Engineer: The target is a bacterial DUF309 domain-containing protein: MPEADPRFQQAIELFNSQQWYDAHDVFEELWHETGEPERRSLQGILQVAVAQLHLQRGNRRGATILFGEALGRLRRPGTPDLGLDLDGLCAVIQGRLELLQLDGDPESCTVPVLRNSP

The starting nanobody is: EVQLVESGGGVVQPGGSLRLSCAASGFTFSSSRMYWYRQAAGIERELIASINLFDLTDYADSVKGRFTISRDNSENTMYLQMNSLRAEDTGLYYCVKGERVYSGGRLETRETHWGQGTLVTVSS

Computed backbone of the complex, before any changes:
Amino acid sequence: MPEADPRFQQAIELFNSQQWYDAHDVFEELWHETGEPERRSLQGILQVAVAQLHLQRGNRRGATILFGEALGRLRRPGTPDLGLDLDGLCAVIQGRLELLQLDGDPESCTVPVLRNSP
Amino acid sequence: EVQLVESGGGVVQPGGSLRLSCAASGFTFSSSRMYWYRQAAGIERELIASINLFDLTDYADSVKGRFTISRDNSENTMYLQMNSLRAEDTGLYYCVKGERVYSGGRLETRETHWGQGTLVTVSS
Repeated sequence: MPEADPRFQQAIELFNSQQWYDAHDVFEELWHETGEPERRSLQGILQVAVAQLHLQRGNRRGATILFGEALGRLRRPGTPDLGLDLDGLCAVIQGRLELLQLDGDPESCTVPVLRNSP
Repeated sequence: EVQLVESGGGVVQPGGSLRLSCAASGFTFSSSRMYWYRQAAGIERELIASINLFDLTDYADSVKGRFTISRDNSENTMYLQMNSLRAEDTGLYYCVKGERVYSGGRLETRETHWGQGTLVTVSS
């Protein structure tokens, strides 16, 4: 189970400190060692990190695509939450996606974070 | 059989734009790391852009801010959008496929297949 691996907490700390590239690298290592359905959850999470990198680089279209893919992946029935509040994450990235689709400022929403399940 | 076919090269004035395409077949495109290389006459091939299966992109300093790599998994096609072209961008542009080697807890990618290239000429 990826959530039992020490790298899982390391990646969460990187993600929550907005170190998006490094968070992606650690989640990708876990992704390679993880099967479905947990692999789907890891991919959705790391896609959020890559979307944030695209925003930092001025690539609004790339960020829009990845937020949409992450939402679809994380909200698919049977997707495990890995002990995280993925509904909360999805709410944040939904808000950012909606602003991007309206040519609004996605930074007017809160920054994505990974919290423990309620 | 892996096939990579580049297109979209041509002659363009400095400051202009071109969009290159790479049609891919014979492998699972959506899970592959892909690259653009270029080679000017008399110079070694230069890695200019890469994209992994999660759409993480990296660029050589010489093209950063001017070139954009992207992929369309539904069309098995990789793209290179080239803006603000300069004379030094002239060269043969190669689509390249990598394979992933996971060894000792580290992920390494090696370039394994190359297209024939498409020529870009930037001239006044």

How does it sit?

Analyst: Against the target's helices. In the binder's CDR2, Leu53, Phe54 and Leu56 provide packing, flanked by hydrogen bonds, while CDR3 reaches target Glu28, His32 and Glu33. Numbering is sequential along each chain. All structures and outcomes here are computed, not measured.

Engineer: The first design changes binder threonine 57 to isoleucine and arginine 100 to glycine. Thr57's backbone hydrogen-bonds to target Arg57; Arg100 salt-bridges target Glu28 and contacts His32. Improvement or regression?

Analyst: A predicted regression, with no reliable placement. Losing the salt bridge may matter, but the substitutions cannot be separated.

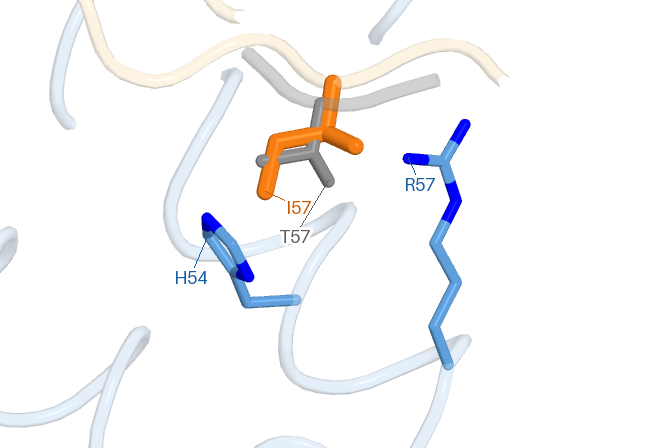
Threonine 57 to isoleucine, old side chain gray and new orange, with target His54 and Arg57 blue. These views use one predicted model apiece and draw its polar contacts as dashes; the text follows the consensus of the predictions, so the two can differ.

Engineer: Binder Phe54 nestles among target His24, Glu28, Trp31, Gln43 and Leu46. Does phenylalanine 54 to valine enhance binding?

Analyst: No, predicted binding drops sharply, and no clear pose emerges. Valine is probably too short to fill the ring's space.

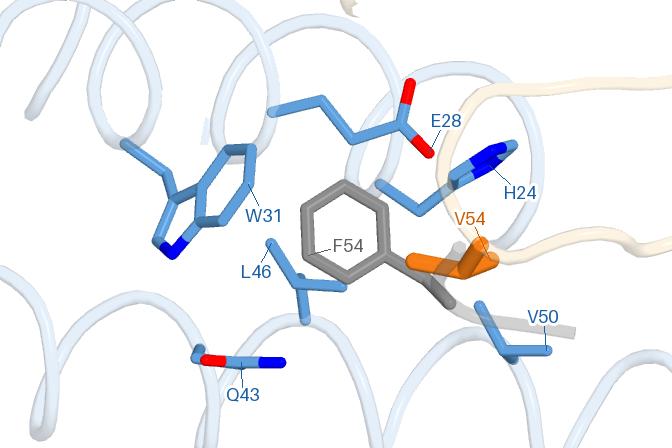
Phenylalanine 54 to valine, with target His24, Trp31 and Leu46.

Engineer: Binder Leu53 rests against target Trp31. How does leucine 53 to phenylalanine fare?

Analyst: Far worse in the prediction. Its placement is uncertain, but a rigid ring may not fit where leucine does.

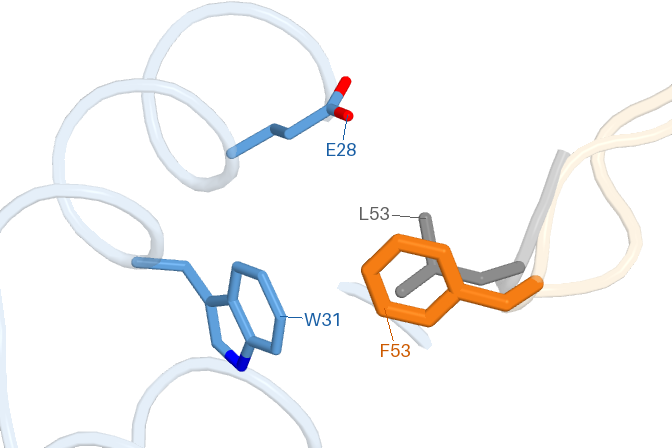
Leucine 53 to phenylalanine, overlaid on the earlier pose beside target Glu28 and Trp31.

Engineer: Binder Asp55 touches target Leu66, and its backbone hydrogen-bonds to target His54. If built, would aspartate 55 to glycine beat the baseline?

Analyst: Most likely, the model says. The backbone bond stays and the Leu66 contact goes. Glycine plausibly avoids crowding a side chain, especially a charged one, against that leucine. Gly55 joins the baseline.

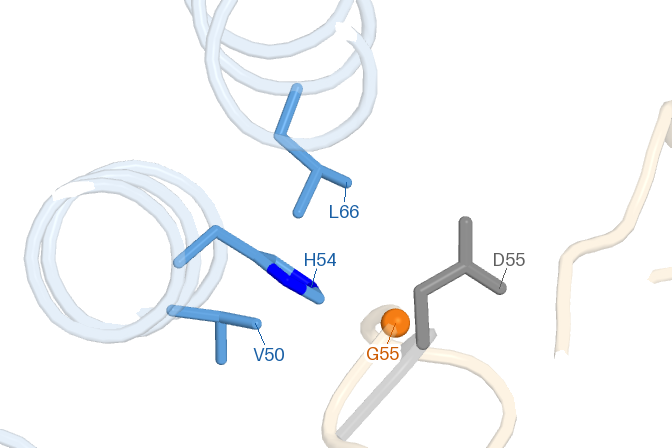
Aspartate 55 to glycine, with target Val50, His54 and Leu66.

Engineer: Next are phenylalanine 54 to alanine and leucine 56 to glutamine. The binder's ring occupies the pocket by target Trp31, and its leucine meets target Tyr21, His24 and Val50. Improvement or regression?

Analyst: A large computed regression, without a dependable pose. Shrinking one hydrophobic side chain and making another polar probably undermines the central packing.

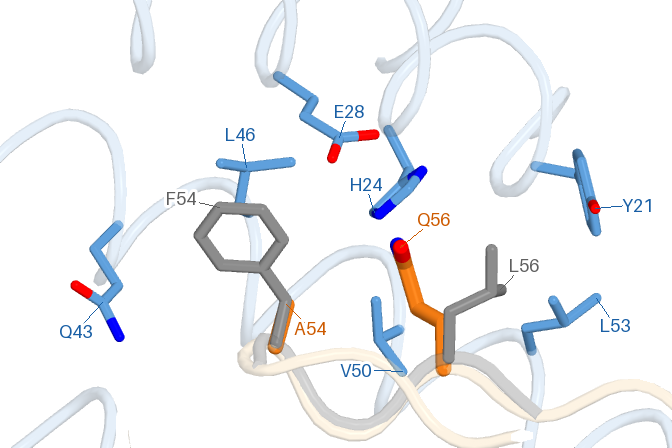
Phenylalanine 54 to alanine and leucine 56 to glutamine, overlaid on the earlier pose near target Tyr21, His24 and Val50.

Engineer: In that same pocket, does phenylalanine 54 to threonine enhance binding?

Analyst: No, it reduces predicted binding. Threonine hydrogen-bonds to target Glu28 and the pose shifts. Binder Arg33 gains a salt bridge to target Asp25, and binder Leu56 reaches target Leu53. However, binder Leu53, Gly55 and Asp58 lose interactions with target Trp31, His54 and Tyr21, respectively. The new contacts apparently cannot replace the ring's anchoring.

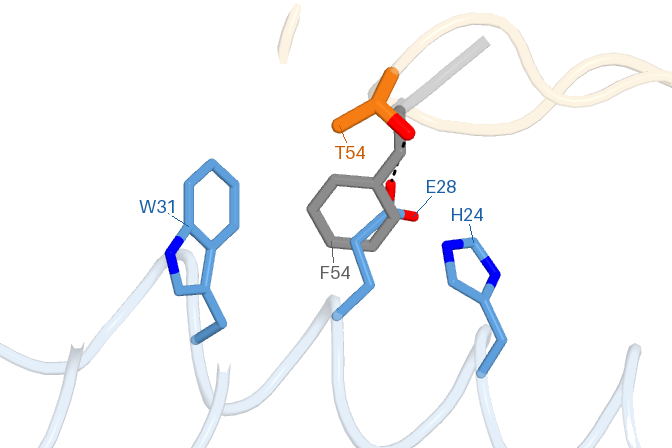
Phenylalanine 54 to threonine, with the old binder overlaid on the new pose near target His24, Glu28 and Trp31.

Engineer: Binder Asp58 lies against target Tyr21 and hydrogen-bonds to it. How does aspartate 58 to proline fare?

Analyst: Worse, as modelled. Proline only grazes Tyr21, and the missing hydrogen bond probably outweighs a new salt bridge between binder Arg33 and target Glu28.

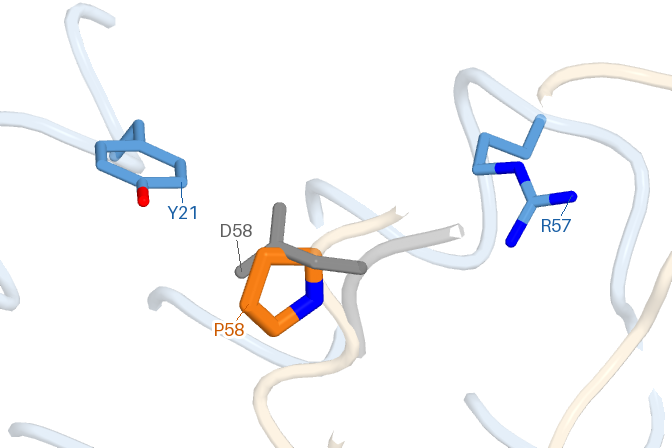
Aspartate 58 to proline, with target Tyr21 and Arg57.

Engineer: Binder Asn52 hydrogen-bonds to target His24, and binder Leu107 leans on target His32. Would asparagine 52 to methionine with leucine 107 to arginine beat the baseline?

Analyst: Probably not; it is expected to fall far short, with no settled pose. Losing a polar partner, adding charge at a packing position, or both could be responsible.

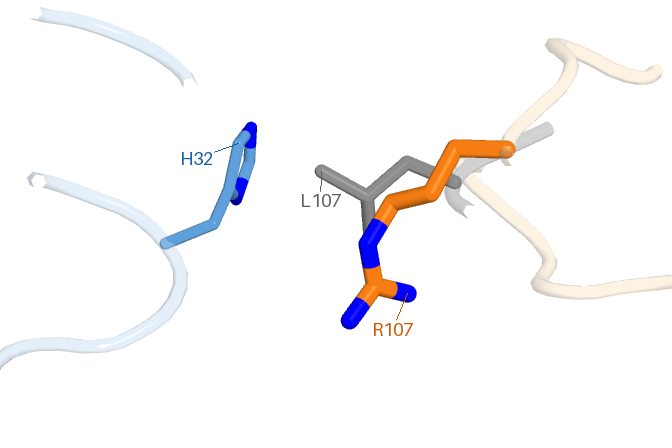
Leucine 107 to arginine, overlaid on the earlier pose beside target His32.

Engineer: Take asparagine 52 to histidine with leucine 56 to histidine. Both original residues contact target His24, and the leucine also meets target Tyr21 and Val50. Improvement or regression?

Analyst: A large predicted regression. The placement is unreliable; two polar rings may crowd this partly hydrophobic patch.

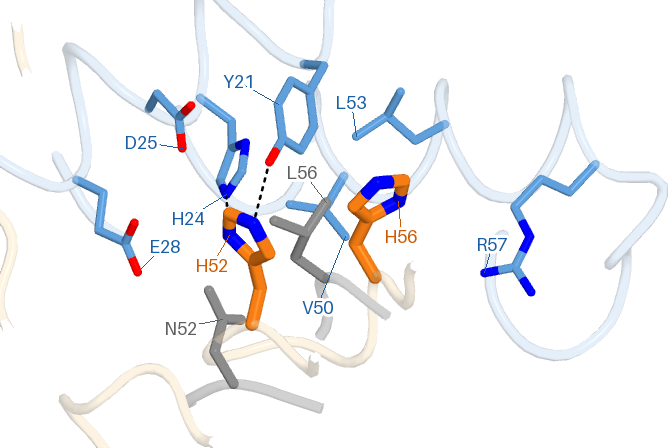
Asparagine 52 and leucine 56 to histidine, with target Tyr21, His24 and Val50.

Engineer: Returning to the binder's hydrogen bond with target Tyr21, does aspartate 58 to serine enhance binding?

Analyst: No, computed binding falls steeply and the pose is unresolved. Serine can hydrogen-bond, but may lack the reach or charge needed here.

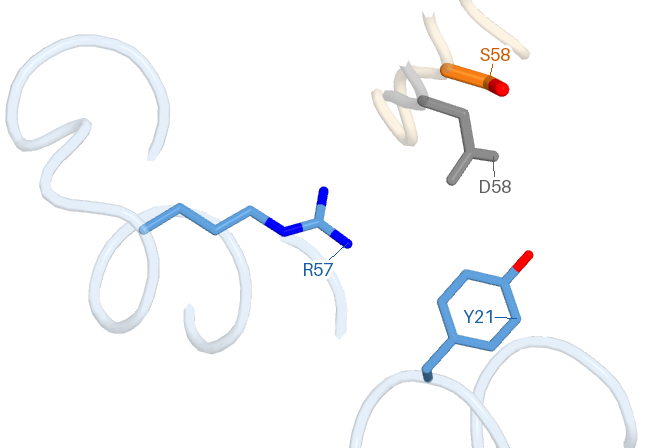
Aspartate 58 to serine, with target Tyr21 and Arg57.

Engineer: Binder Arg33, in CDR1, only brushes target Glu28. How does arginine 33 to tyrosine fare?

Analyst: Better, by prediction. Tyrosine hydrogen-bonds to target Glu28 and His32, and binder Leu107 gains packing against that glutamate. A hydroxyl that both donates and accepts, held on a rigid ring, probably suits this pair. Tyr33 is carried forward.

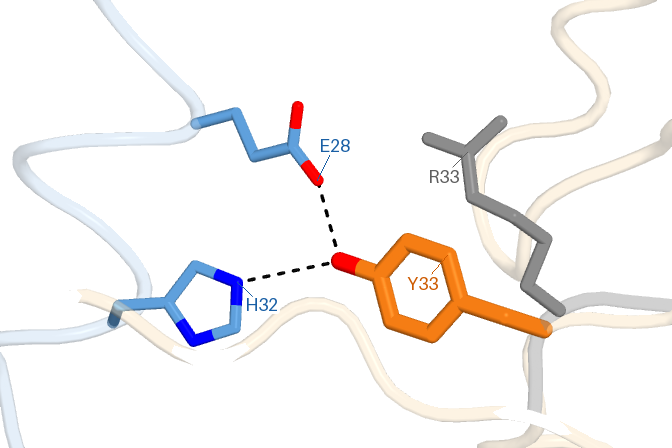
Arginine 33 to tyrosine, with target Glu28 and His32.

Engineer: Binder Phe54 still fills the pocket by target Trp31. Would phenylalanine 54 to valine beat this baseline?

Analyst: Probably not; it again falls far short in the model, without a credible pose. The added hydrogen bonds apparently cannot compensate for the ring.

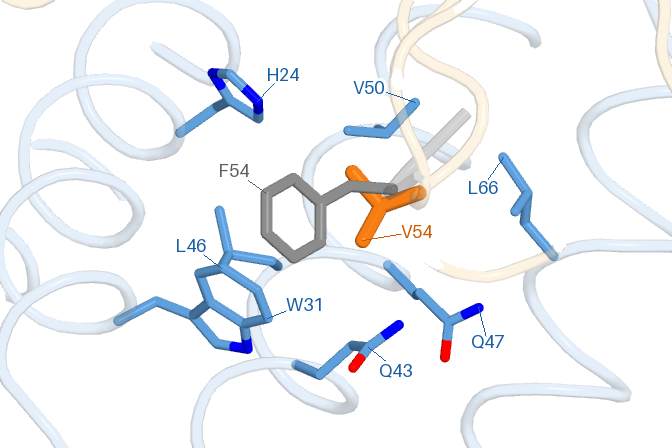
Phenylalanine 54 to valine, overlaid on the earlier pose near target His24, Trp31 and Leu46.

Engineer: Binder Arg100 now has only glancing contact with target Glu28 and His32. Is arginine 100 to phenylalanine an improvement or a regression?

Analyst: A large predicted regression, with no trustworthy placement. Such faint contacts don't explain it, though positive charge near Glu28 may still help.

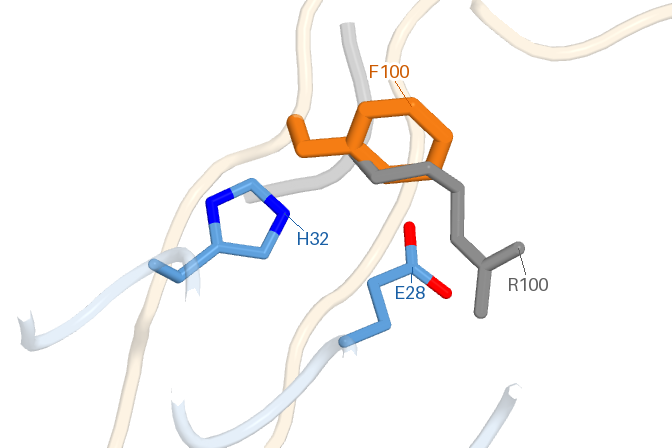
Arginine 100 to phenylalanine, overlaid on the earlier pose beside target Glu28 and His32.

Engineer: Binder Gly55 makes its backbone bond to target His54. Does glycine 55 to tyrosine enhance binding?

Analyst: No, it reduces modelled binding. The bond persists and contact with target Leu66 returns. Like aspartate, tyrosine trails glycine, suggesting tight space or a backbone shape that glycine adopts more easily.

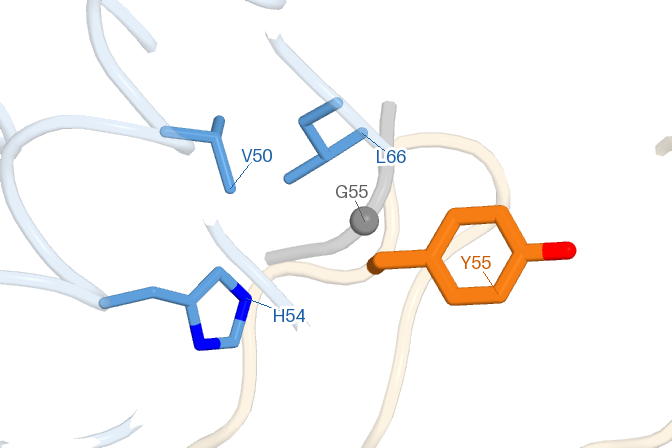
Glycine 55 to tyrosine, with target Val50, His54 and Leu66.

Engineer: Binder Phe29 and Val101 have no consistent target contact. How does phenylalanine 29 to leucine with valine 101 to tyrosine fare?

Analyst: It is predicted to fare better, and both enter the baseline. Neither new residue steadily touches the target, so contacts don't explain the gain, and neither can be credited alone.

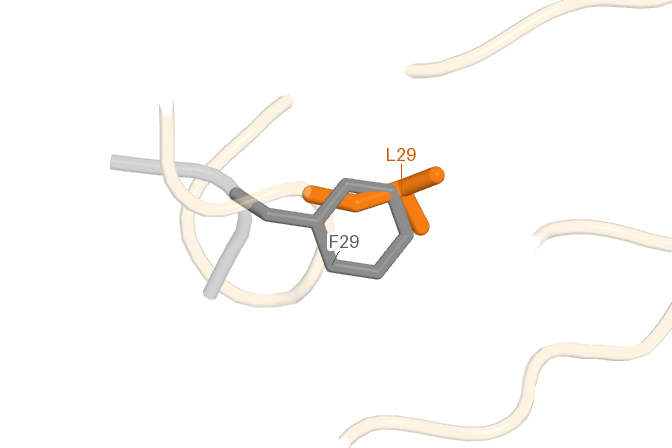
Phenylalanine 29 to leucine, with no target residue close enough to draw.

Engineer: Binder Asn52 and Gly55 hydrogen-bond to target His24 and His54, respectively. Would asparagine 52 to aspartate with glycine 55 to alanine beat the baseline?

Analyst: Probably not; the prediction puts it far behind. Both bonds survive, but aspartate sits near the negative target Glu28, and alanine meets target Leu66. Repulsion, the loss of glycine, or both may contribute.

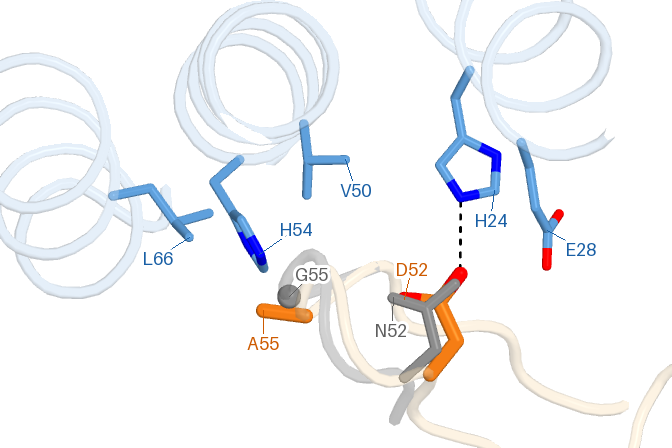
Asparagine 52 to aspartate and glycine 55 to alanine, with target His24, Glu28, His54 and Leu66.

Engineer: Binder Asp58 bonds to target Tyr21; binder Tyr102 hydrogen-bonds to target Arg7 and Glu33 and lies against Glu29 and Glu33. Is aspartate 58 to glutamate with tyrosine 102 to arginine an improvement or a regression?

Analyst: A large computed regression. Glutamate keeps the Tyr21 bond without the packing. Arginine salt-bridges Glu33 but loses tyrosine's other contacts, and binder Tyr33 stops packing against target Glu28. The salt bridge seemingly cannot repay these combined losses.

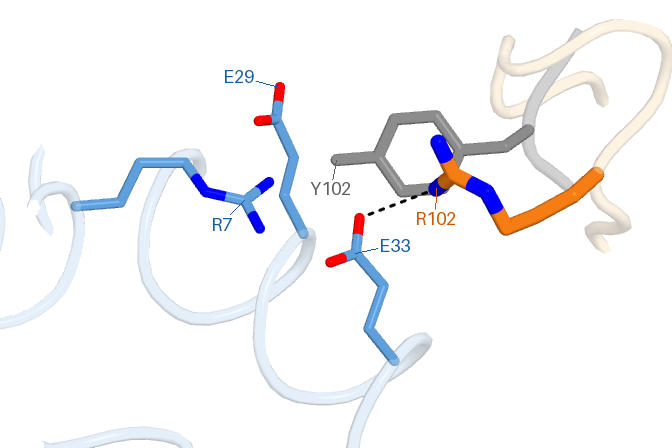
Tyrosine 102 to arginine, with target Arg7, Glu29 and Glu33.

Engineer: Which design ranks highest overall?

Analyst: The one combining phenylalanine 29 to leucine, arginine 33 to tyrosine, aspartate 55 to glycine and valine 101 to tyrosine. It is predicted to bind far better than the start, with a confidently modelled interface.

Its sequence is: EVQLVESGGGVVQPGGSLRLSCAASGFTLSSSYMYWYRQAAGIERELIASINLFGLTDYADSVKGRFTISRDNSENTMYLQMNSLRAEDTGLYYCVKGERYYSGGRLETRETHWGQGTLVTVSS

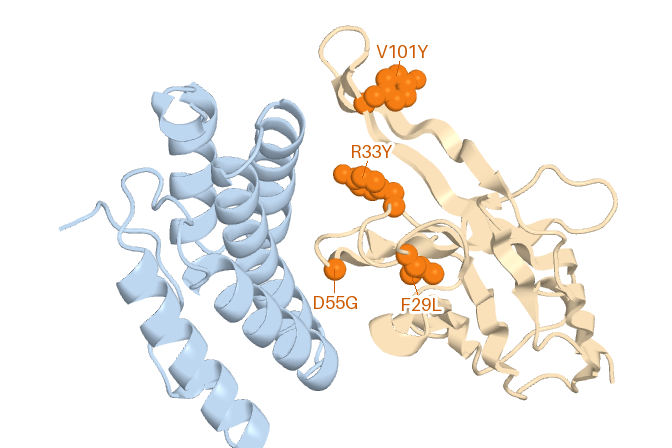
The final complex, target pale blue and binder pale orange, with side chains that differ from the start as orange spheres.

Engineer: What does this target want from a binder?

Analyst: The predictions favor a closely fitted hydrophobic core in CDR2: binder Phe54 in the pocket, Leu53 against target Trp31, and Leu56 against target Tyr21, His24 and Val50. Around it, they favor glycine at binder position 55, backbone bonds to target His54 and Arg57, neutral Asn52 facing target His24, and Asp58 facing target Tyr21.

Near target Glu28 and His32, they favor the binder's hydrogen-bonding Tyr33, positive Arg100 and hydrophobic Leu107, with Tyr102 reaching target Arg7 and Glu33. Preferences at binder positions 29, 52, 56, 57, 101, 102 and 107 are less certain, because those change only in pairs.

In the binder, the predictions argue against shrinking Phe54, putting phenylalanine at 53 or 100, adding a side chain at 55, or placing serine or proline at 58. Negative charge beside target Glu28 is probably also best avoided.